# Substitutions in a minibinder against an asparagine synthetase domain

The target is an asparagine synthetase domain-containing protein from Nitrososphaerota, possibly just one domain of it. The site combines several helices with loops, including a stretch near the C-terminus.

Target sequence: MRPRLSIVTSLGPDSQDLKYAKDIAKKYSDNHVECVVDFDEIIKVVPKIIKTFKTFDPLEIRNSSVIFFGIKEARHSGYRSIVTGDGADELFAGYNYLQRYFGDLKKLQMILDNLWKIMRFSSIKIGKELEVKVNTPYLEKPLYDLAISMDITEKVGHHKDKNWGKFVLRKAFAKELGTIVWRTKMALEQGSGFEQISNKFYRLIDDEEFAKESNIVAHEKVKVRDKEHLYYYRIYKSLFGSPINEICNSPRCSFCSAPLTYPRYCYTCGAFPPR

Starting minibinder, 72 residues: NDDDDDETVDELIDELFDMIDDYSERVTDPDVEFFVDEFEDNLPRFPHMSLGELRAIKSYLRELMARDERNR

Co-folded model of the target and the binder:
């Protein structure tokens, strides 16, 4: 067995995820790497992300940039295969916002079924680009079949005056991990600080420039939301041209005119709703 | 105090759900009904959004609801 590597990615040095990941890695990892990136480092990889996914959706670009740095670090550390937790939150009701439905298990089950239908995992495609195999145990038949066969009452539960998702997972590892399994700070994607990148684009595009260019690109039937979105569109257009120029028989996004390949949001620009 | 200055992403997401739950039995405008139906499908994206993006969604939803109420 190769030594176990854990990697945590953070925008800036001060996220709570860095602290918690370090504590867990001391117990369960042979090597732990903190991938602290700044705005300038993210900007350098953005064109490759846009090219890989053919999108200027800010949510995809932010998320895929985090994943890119993590997989790149694994490759630089000599690993050609990684294991991710992709799918766990969708199978076991792990997202914090699902807690509002813990009193209505029929609705919770409907939401989980729908999440499974619509989920996408950028790590697999990025792994292919970086020549790293991405293993996703929660998406594999043995674990997936087990999770689907569980009654919803096994996935949510009450412990120490709180209701918890991933309840069966927390119970299964409580003896081994101790009180760590009952921490309320699920530092999934919100704890990375990634939502803050949008606020930094004033460094690249001033208000007058944004106002002028957003009006110009509107004549191409592209509505950009903010400076971050405009910056990504510039790169997208330089690589692929304006989305309205694509020939299609499907409906088009009302915000960017790209063909809609997915009905619930525009894959190309991130618009919701897309029409 | 000023709610916008102290809001977290989780609090704003909860507020959006409260607005939708409160309005869901009264909606008549097809655009509002479409947003409400699709809101749950976009839940995985919301934790990745900035506060400004979530506030824009909140403002959009408020305008849709106001339009639906005027057109009753």
């Amino acid at each position: 067995m190769r030594p176990r590597l854990s990697i945590v990615t953070s925008l800036g040095p001060d996220s709570q995820d860095l602290k918690y990941a370090k504590d867990i890695a001391k117990k369960y990892s042979d090597n732990h790497v903190e991938c602290v990136v700044d705005f300038d480092e993210i900007i350098k990889v953005v064109p490759k992300i846009i090219k890989t996914f053919k999108t200027f959706d800010p949510l995809e670009i932010r998320n895929s940039s985090v994943i890119f740095f993590g997989i790149k670090e694994a490759r630089h550390s000599g690993y050609r295969s990684i294991v991710t937790g992709d799918g766990a939150d969708e199978l076991f009701a792990g997202y914090n916002y699902l807690q509002r439905y813990f009193g209505d298990l029929k609705k919770l089950q409907m939401i989980l079924d729908n999440l499974w239908k619509i989920m996408r995992f950028s790590s697999i495609k990025i792994g292919k680009e970086l020549e790293v195999k991405v293993n996703t145990p929660y998406l594999e038949k043995p674990l997936y079949d087990l999770a689907i066969s569980m009654d919803i009452t096994e996935k949510v539960g009450h412990h120490k005056d709180k209701n918890w998702g991933k309840f069966v997972l927390r119970k299964a590892f409580a003896k081994e991990l101790g009180t760590i399994v009952w921490r309320t700070k699920m530092a999934l994607e919100q704890g990375s600080g990634f939502e803050q990148i949008s606020n930094k684009f004033y460094r690249l595009i001033d208000d007058e420039e944004f106002a002028k260019e957003s009006n110009i690109v509107a004549h191409e039937k592209v509505k950009v939301r903010d400076k971050e979105h405009l910056y990504y569109y510039r790169i997208y257009k330089s690589l692929f041209g304006s989305p309205i120029n694509e020939i299609c028989n499907s409906p088009r996004c009302s915000f960017c005119s790209a063909p809609l390949t997915y009905p619930r949001y525009c894959y190309t620009c991130g618009a919701f709703p897309p029409r | 105090n000023d709610d916008d200055d102290d809001e977290t992403v989780d609090e704003l997401i909860d507020e959006l759900f409260d607005m939708i739950d409160d309005y869901s039995e009264r909606v008549t405008d097809p655009d509002v009904e479409f947003f409400v139906d699709e809101f749950e499908d976009n839940l995985p994206r919301f934790p990745h959004m900035s506060l400004g993006e979530l506030r824009a969604i909140k403002s959009y939803l408020r305008e849709l609801m106001a339009r639906d109420e005027r057109n009753r």

All structures and binding changes here are computed predictions, unconfirmed by measurement. Each design is made from the incumbent, the best binder so far.

## 1. E38->N

Binder E38 lies in helix 2 and has no assignable contacts, because the starting design cannot be placed reliably on the target. With E38->N, predicted binding goes up, and the variant becomes the incumbent.

N38 only grazes target R264 and F272, so removing the charge or shortening the side chain may matter more than any new contact.

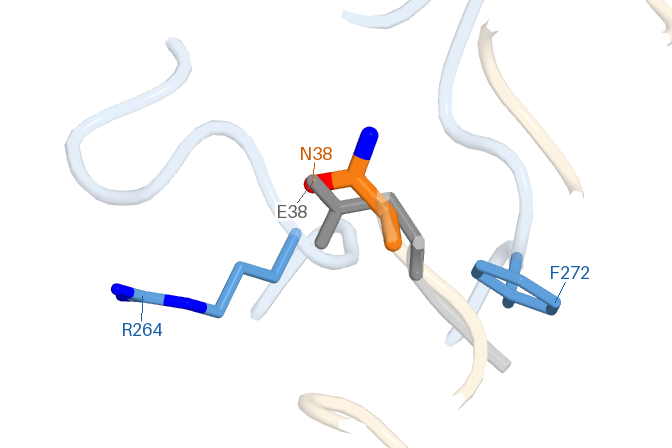
E38->N beside target R264 and F272, with the old side chain gray, the new one orange and target residues blue. Each close-up shows one of several predicted models, with close polar atoms joined by dashes; the text counts only contacts that most of the models share.

## 2. H48->K

Binder H48, at the end of helix 2, rests against target E189 and hydrogen-bonds to it. Modelled engagement of the target intensifies with H48->K, which is kept.

K48 lies against target L59 and F194 and makes a backbone hydrogen bond to target R62, while binder L51 meets target E195. The flexible lysine may let this end of the helix settle better.

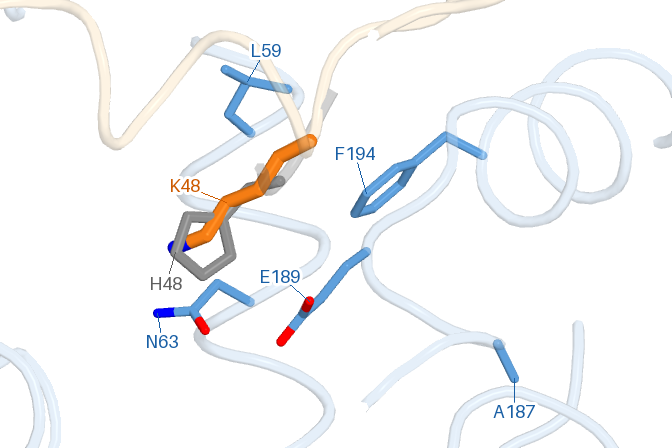
H48->K with target L59, E189 and F194.

## 3. D41->L

Binder D41, in helix 2, hydrogen-bonds to target N114 and contacts target R264. D41->L is predicted to roughly match the incumbent and is not kept.

L41 touches target N114, I118 and R264, with a backbone hydrogen bond to the last. Binder L51 loses target E195. The added nonpolar contact plausibly just offsets the losses.

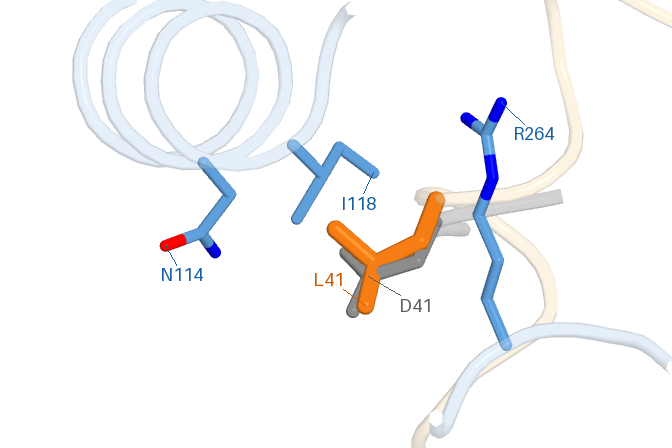
D41->L with target N114, I118 and R264.

## 4. P44->F

Binder P44, in helix 2, sits against target Y97 and L115. With P44->F, computed binding is down versus the incumbent, so proline stays.

F44 reaches target L115, I118, M119 and Y265 but leaves Y97. Binder E40 loses target I111, and binder L51 loses target E195. The bulky ring may gain its contacts by displacing other parts of the binder.

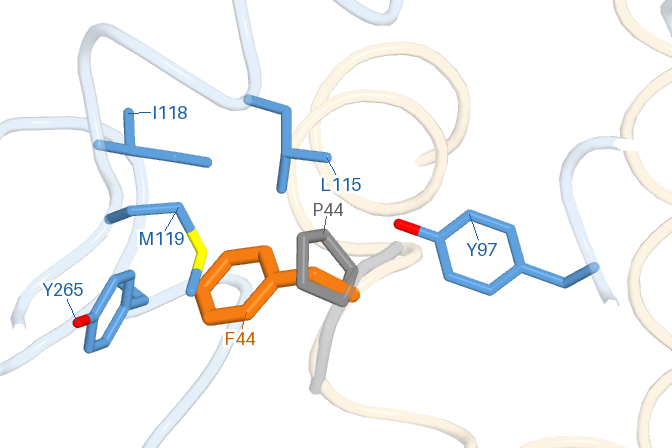
P44->F with target Y97, L115, I118, M119 and Y265.

## 5. E40->A

Binder E40, in helix 2, forms a salt bridge with target K107, hydrogen-bonds to target Y101 and touches target I111. E40->A is predicted to disfavor binding and is dropped.

A40 makes no lasting target contact. Binder helix 1 gains contacts, including a salt bridge from D21 to target K107, but these apparently do not make up for the long polar side chain.

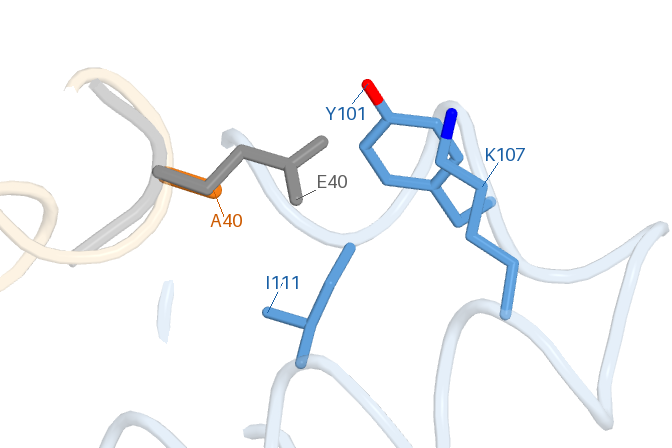
E40->A with target Y101, K107 and I111.

## 6. N38->E

Binder N38 rests on target F272, and this substitution restores the starting residue. In the model, the variant looks like a worse binder than the incumbent, so N38 stays.

E38 still touches target F272, but binder E40 and L51 lose target I111 and E195, respectively. A longer, charged side chain beside the aromatic ring may shift the helix.

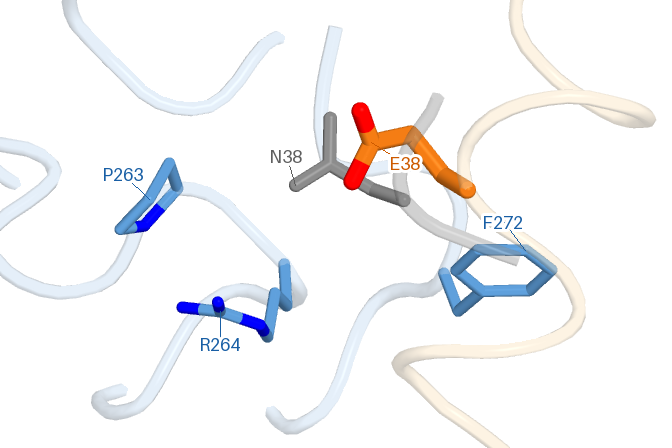
N38->E with target P263, R264 and F272.

## 7. F35->I

Binder F35, in helix 2, lies against target F272 and P273. Predicted binding goes up with F35->I, giving a new incumbent.

I35 keeps only target P273. Binder V9, D10 and F17 gain target G191, A187 and Y97, respectively, while binder E40 loses target Y101 and I111. The smaller hydrophobic residue may let the binder reseat with helix 1 closer to the target.

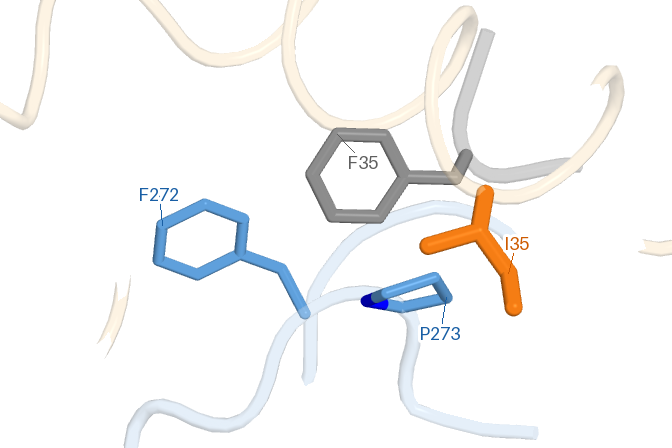
F35->I with target F272 and P273.

## 8. N42->M

Binder N42, in helix 2, hydrogen-bonds to the backbone of target R264 and touches target F272. Modelled engagement wanes sharply with N42->M, which is discarded.

M42 contacts target Y265 and F272 but cannot replace the amide's hydrogen bond. Binder N38 and D41 gain hydrogen bonds without rescuing the design, suggesting that the N42 bond helps position the helix on this loop.

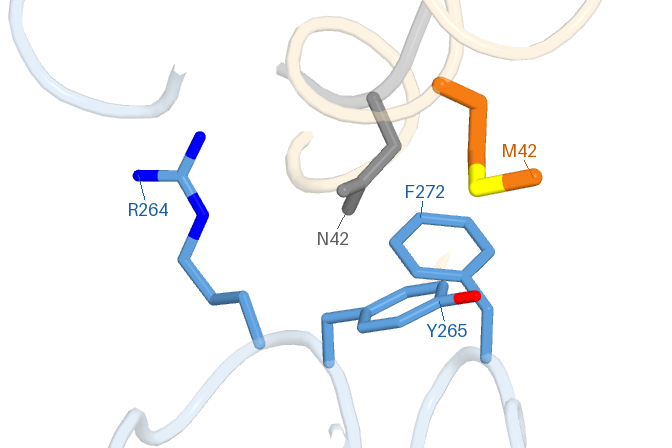
N42->M with target R264, Y265 and F272.

## 9. E40->Q/S50->A/G52->H

Binder E40 forms a salt bridge with target K107. Binder S50, in a loop, contacts target E195, which binder G52 in helix 3 only brushes. The set is predicted to outperform the incumbent, and all three substitutions carry forward.

Q40 only skims target K107, and A50 has faint contact with target R62, E195 and S198. H52 hydrogen-bonds to target D226. That new bond is a plausible contributor, but no substitution is tested alone, so credit cannot be assigned.

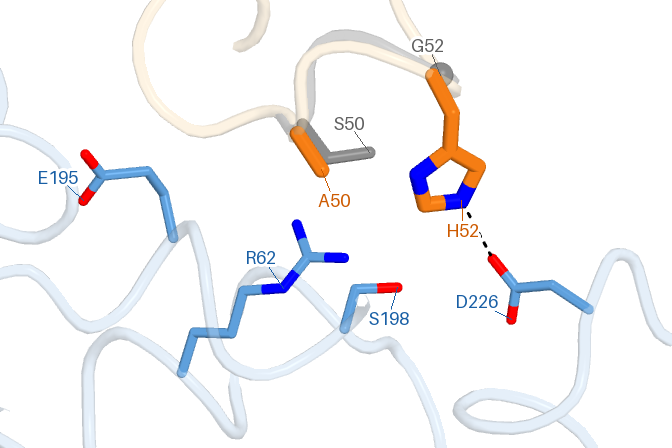
S50->A/G52->H with target R62, E195, S198 and D226.

## 10. P44->F

Binder P44 still sits against target Y97 and L115. With P44->F on this background, computed binding is about flat versus the incumbent, and proline stays.

F44 keeps both partners and adds target Y95, I118 and M119. However, binder D37 and N42 lose hydrogen bonds to target R264, as does binder R45 to target Y267. As in design 4, the ring seems to pay for local contact with losses elsewhere.

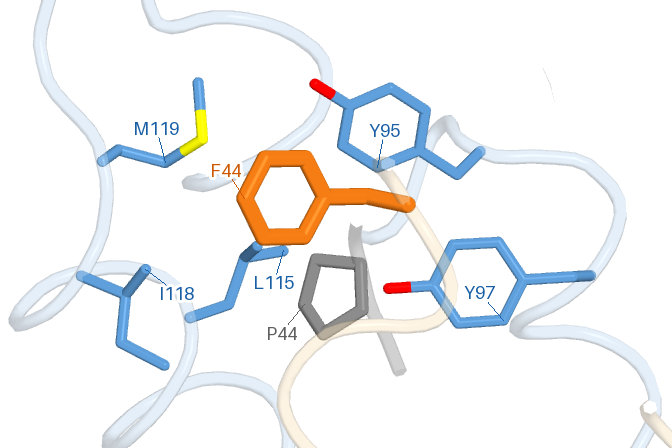
P44->F with target Y95, Y97, L115, I118 and M119.

## 11. N42->M

Binder N42 retains its bond to the target R264 backbone and its contact with target F272. N42->M is predicted to strongly disfavor binding and is dropped.

M42 again meets target Y265 and F272, while binder N38 and F46 lose target F272. A large loss on two backgrounds supports a specific role for the short amide.

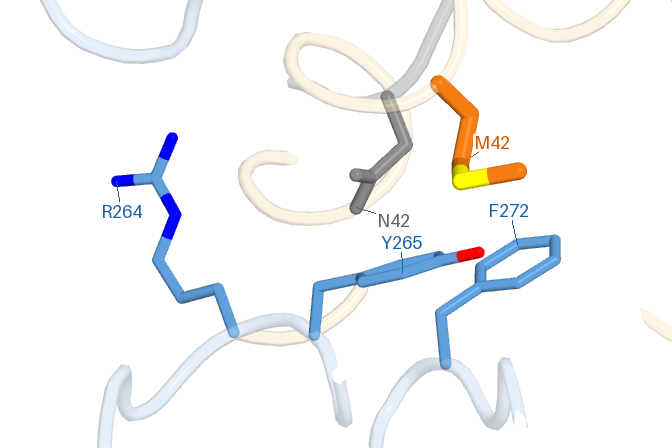
N42->M beside target R264, Y265 and F272.

## 12. F17->M

Binder F17, in helix 1, leans on target Y97 and R100. In the model, the F17->M variant looks like neither a better nor a worse binder than the incumbent, which stands.

M17 touches the same residues, suggesting that this spot needs nonpolar bulk more than an aromatic ring.

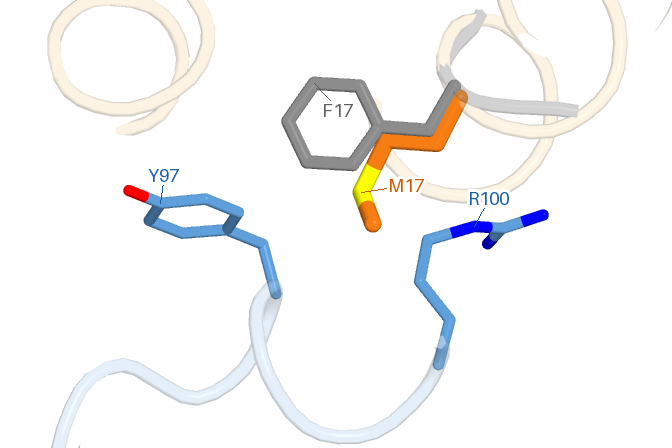
F17->M with target Y97 and R100.

## 13. R45->E/K48->E/E53->L

In binder helix 2, R45 rests on target Y265 and hydrogen-bonds to target Y267, while K48 touches target E189 and makes a backbone hydrogen bond to target R62. Binder E53, in helix 3, forms a salt bridge with that arginine but lies near the like charges of target D226 and E228. Predicted binding goes down steeply, and the set is discarded.

The variant has no reliable placement, so its contacts are unknown. Two charge reversals, one beside target E189, and a lost salt bridge could each contribute, but their effects cannot be separated.

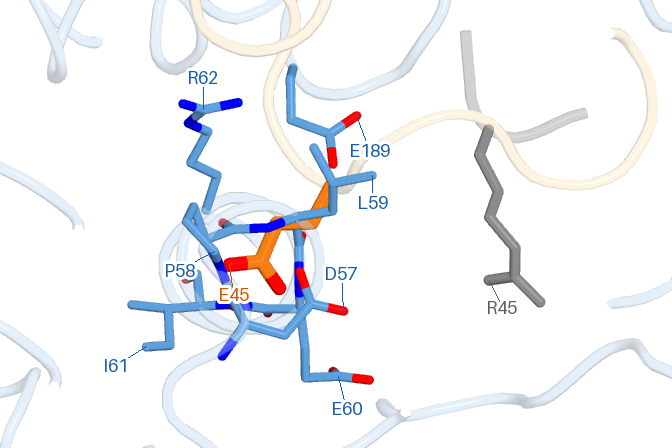
R45->E, with the variant laid onto the earlier design's pose, near target P58, L59, R62 and E189.

## 14. N38->E

Binder N38 now hydrogen-bonds to the backbone of target R264 and touches target F272 and P273. Modelled engagement wanes greatly with N38->E, so asparagine stays.

E38 contacts target R264 and P273 without that bond. Binder F34 loses target P273, and binder D37 loses its backbone bond to target R264. Together with designs 1 and 6, this suggests that glutamate fits the loop poorly, and the lost hydrogen bonds may explain the larger penalty here.

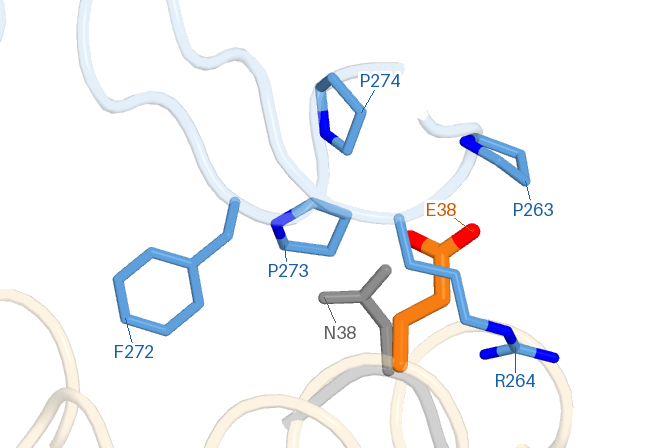
N38->E with target R264, F272 and P273.

## The resulting binder

The best binder is design 9, which carries F35->I/E38->N/E40->Q/H48->K/S50->A/G52->H. It is predicted to bind far better than the start, and its interface is modelled with confidence.

Final sequence: NDDDDDETVDELIDELFDMIDDYSERVTDPDVEFIVDNFQDNLPRFPKMALHELRAIKSYLRELMARDERNR

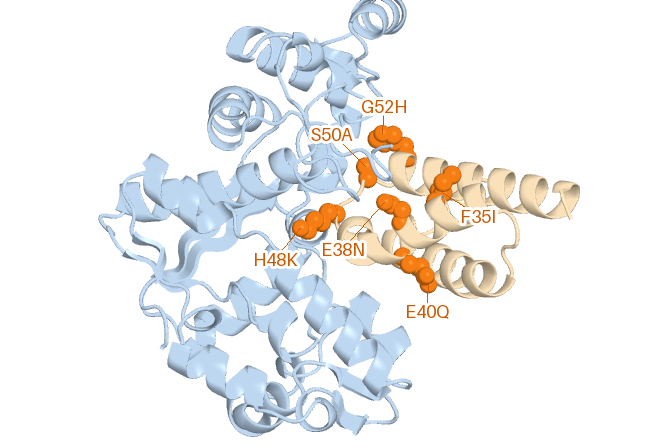
The final complex, with the target pale blue, the binder pale orange and side chains that differ from the start as orange spheres.

## What this target wants

The predictions favor a binder whose helix 2 lies along the target's C-terminal loop. Short, neutral amides at binder positions 38 and 42 hydrogen-bond to the backbone of target R264, whose side chain pairs with binder D41. Around them, hydrophobic binder residues F34, I35, F39, F46 and M49 cover target F272 and P273, with isoleucine preferred over phenylalanine at 35.

Farther along, the predictions favor keeping binder R45, K48 and E53 together, facing target Y267, E189 and R62. Binder Q40, A50 and H52 are supported only as a set. In binder helix 1, phenylalanine or methionine suits position 17, while acidic D18 and D21 pair with target R100.

The predictions argue against glutamate at binder position 38, methionine at 42, alanine at 40 and the combination R45->E/K48->E/E53->L. Extra hydrophobic bulk at 41 or 44 adds local contacts but brings no predicted gain in binding, and at 44 it can bring a loss.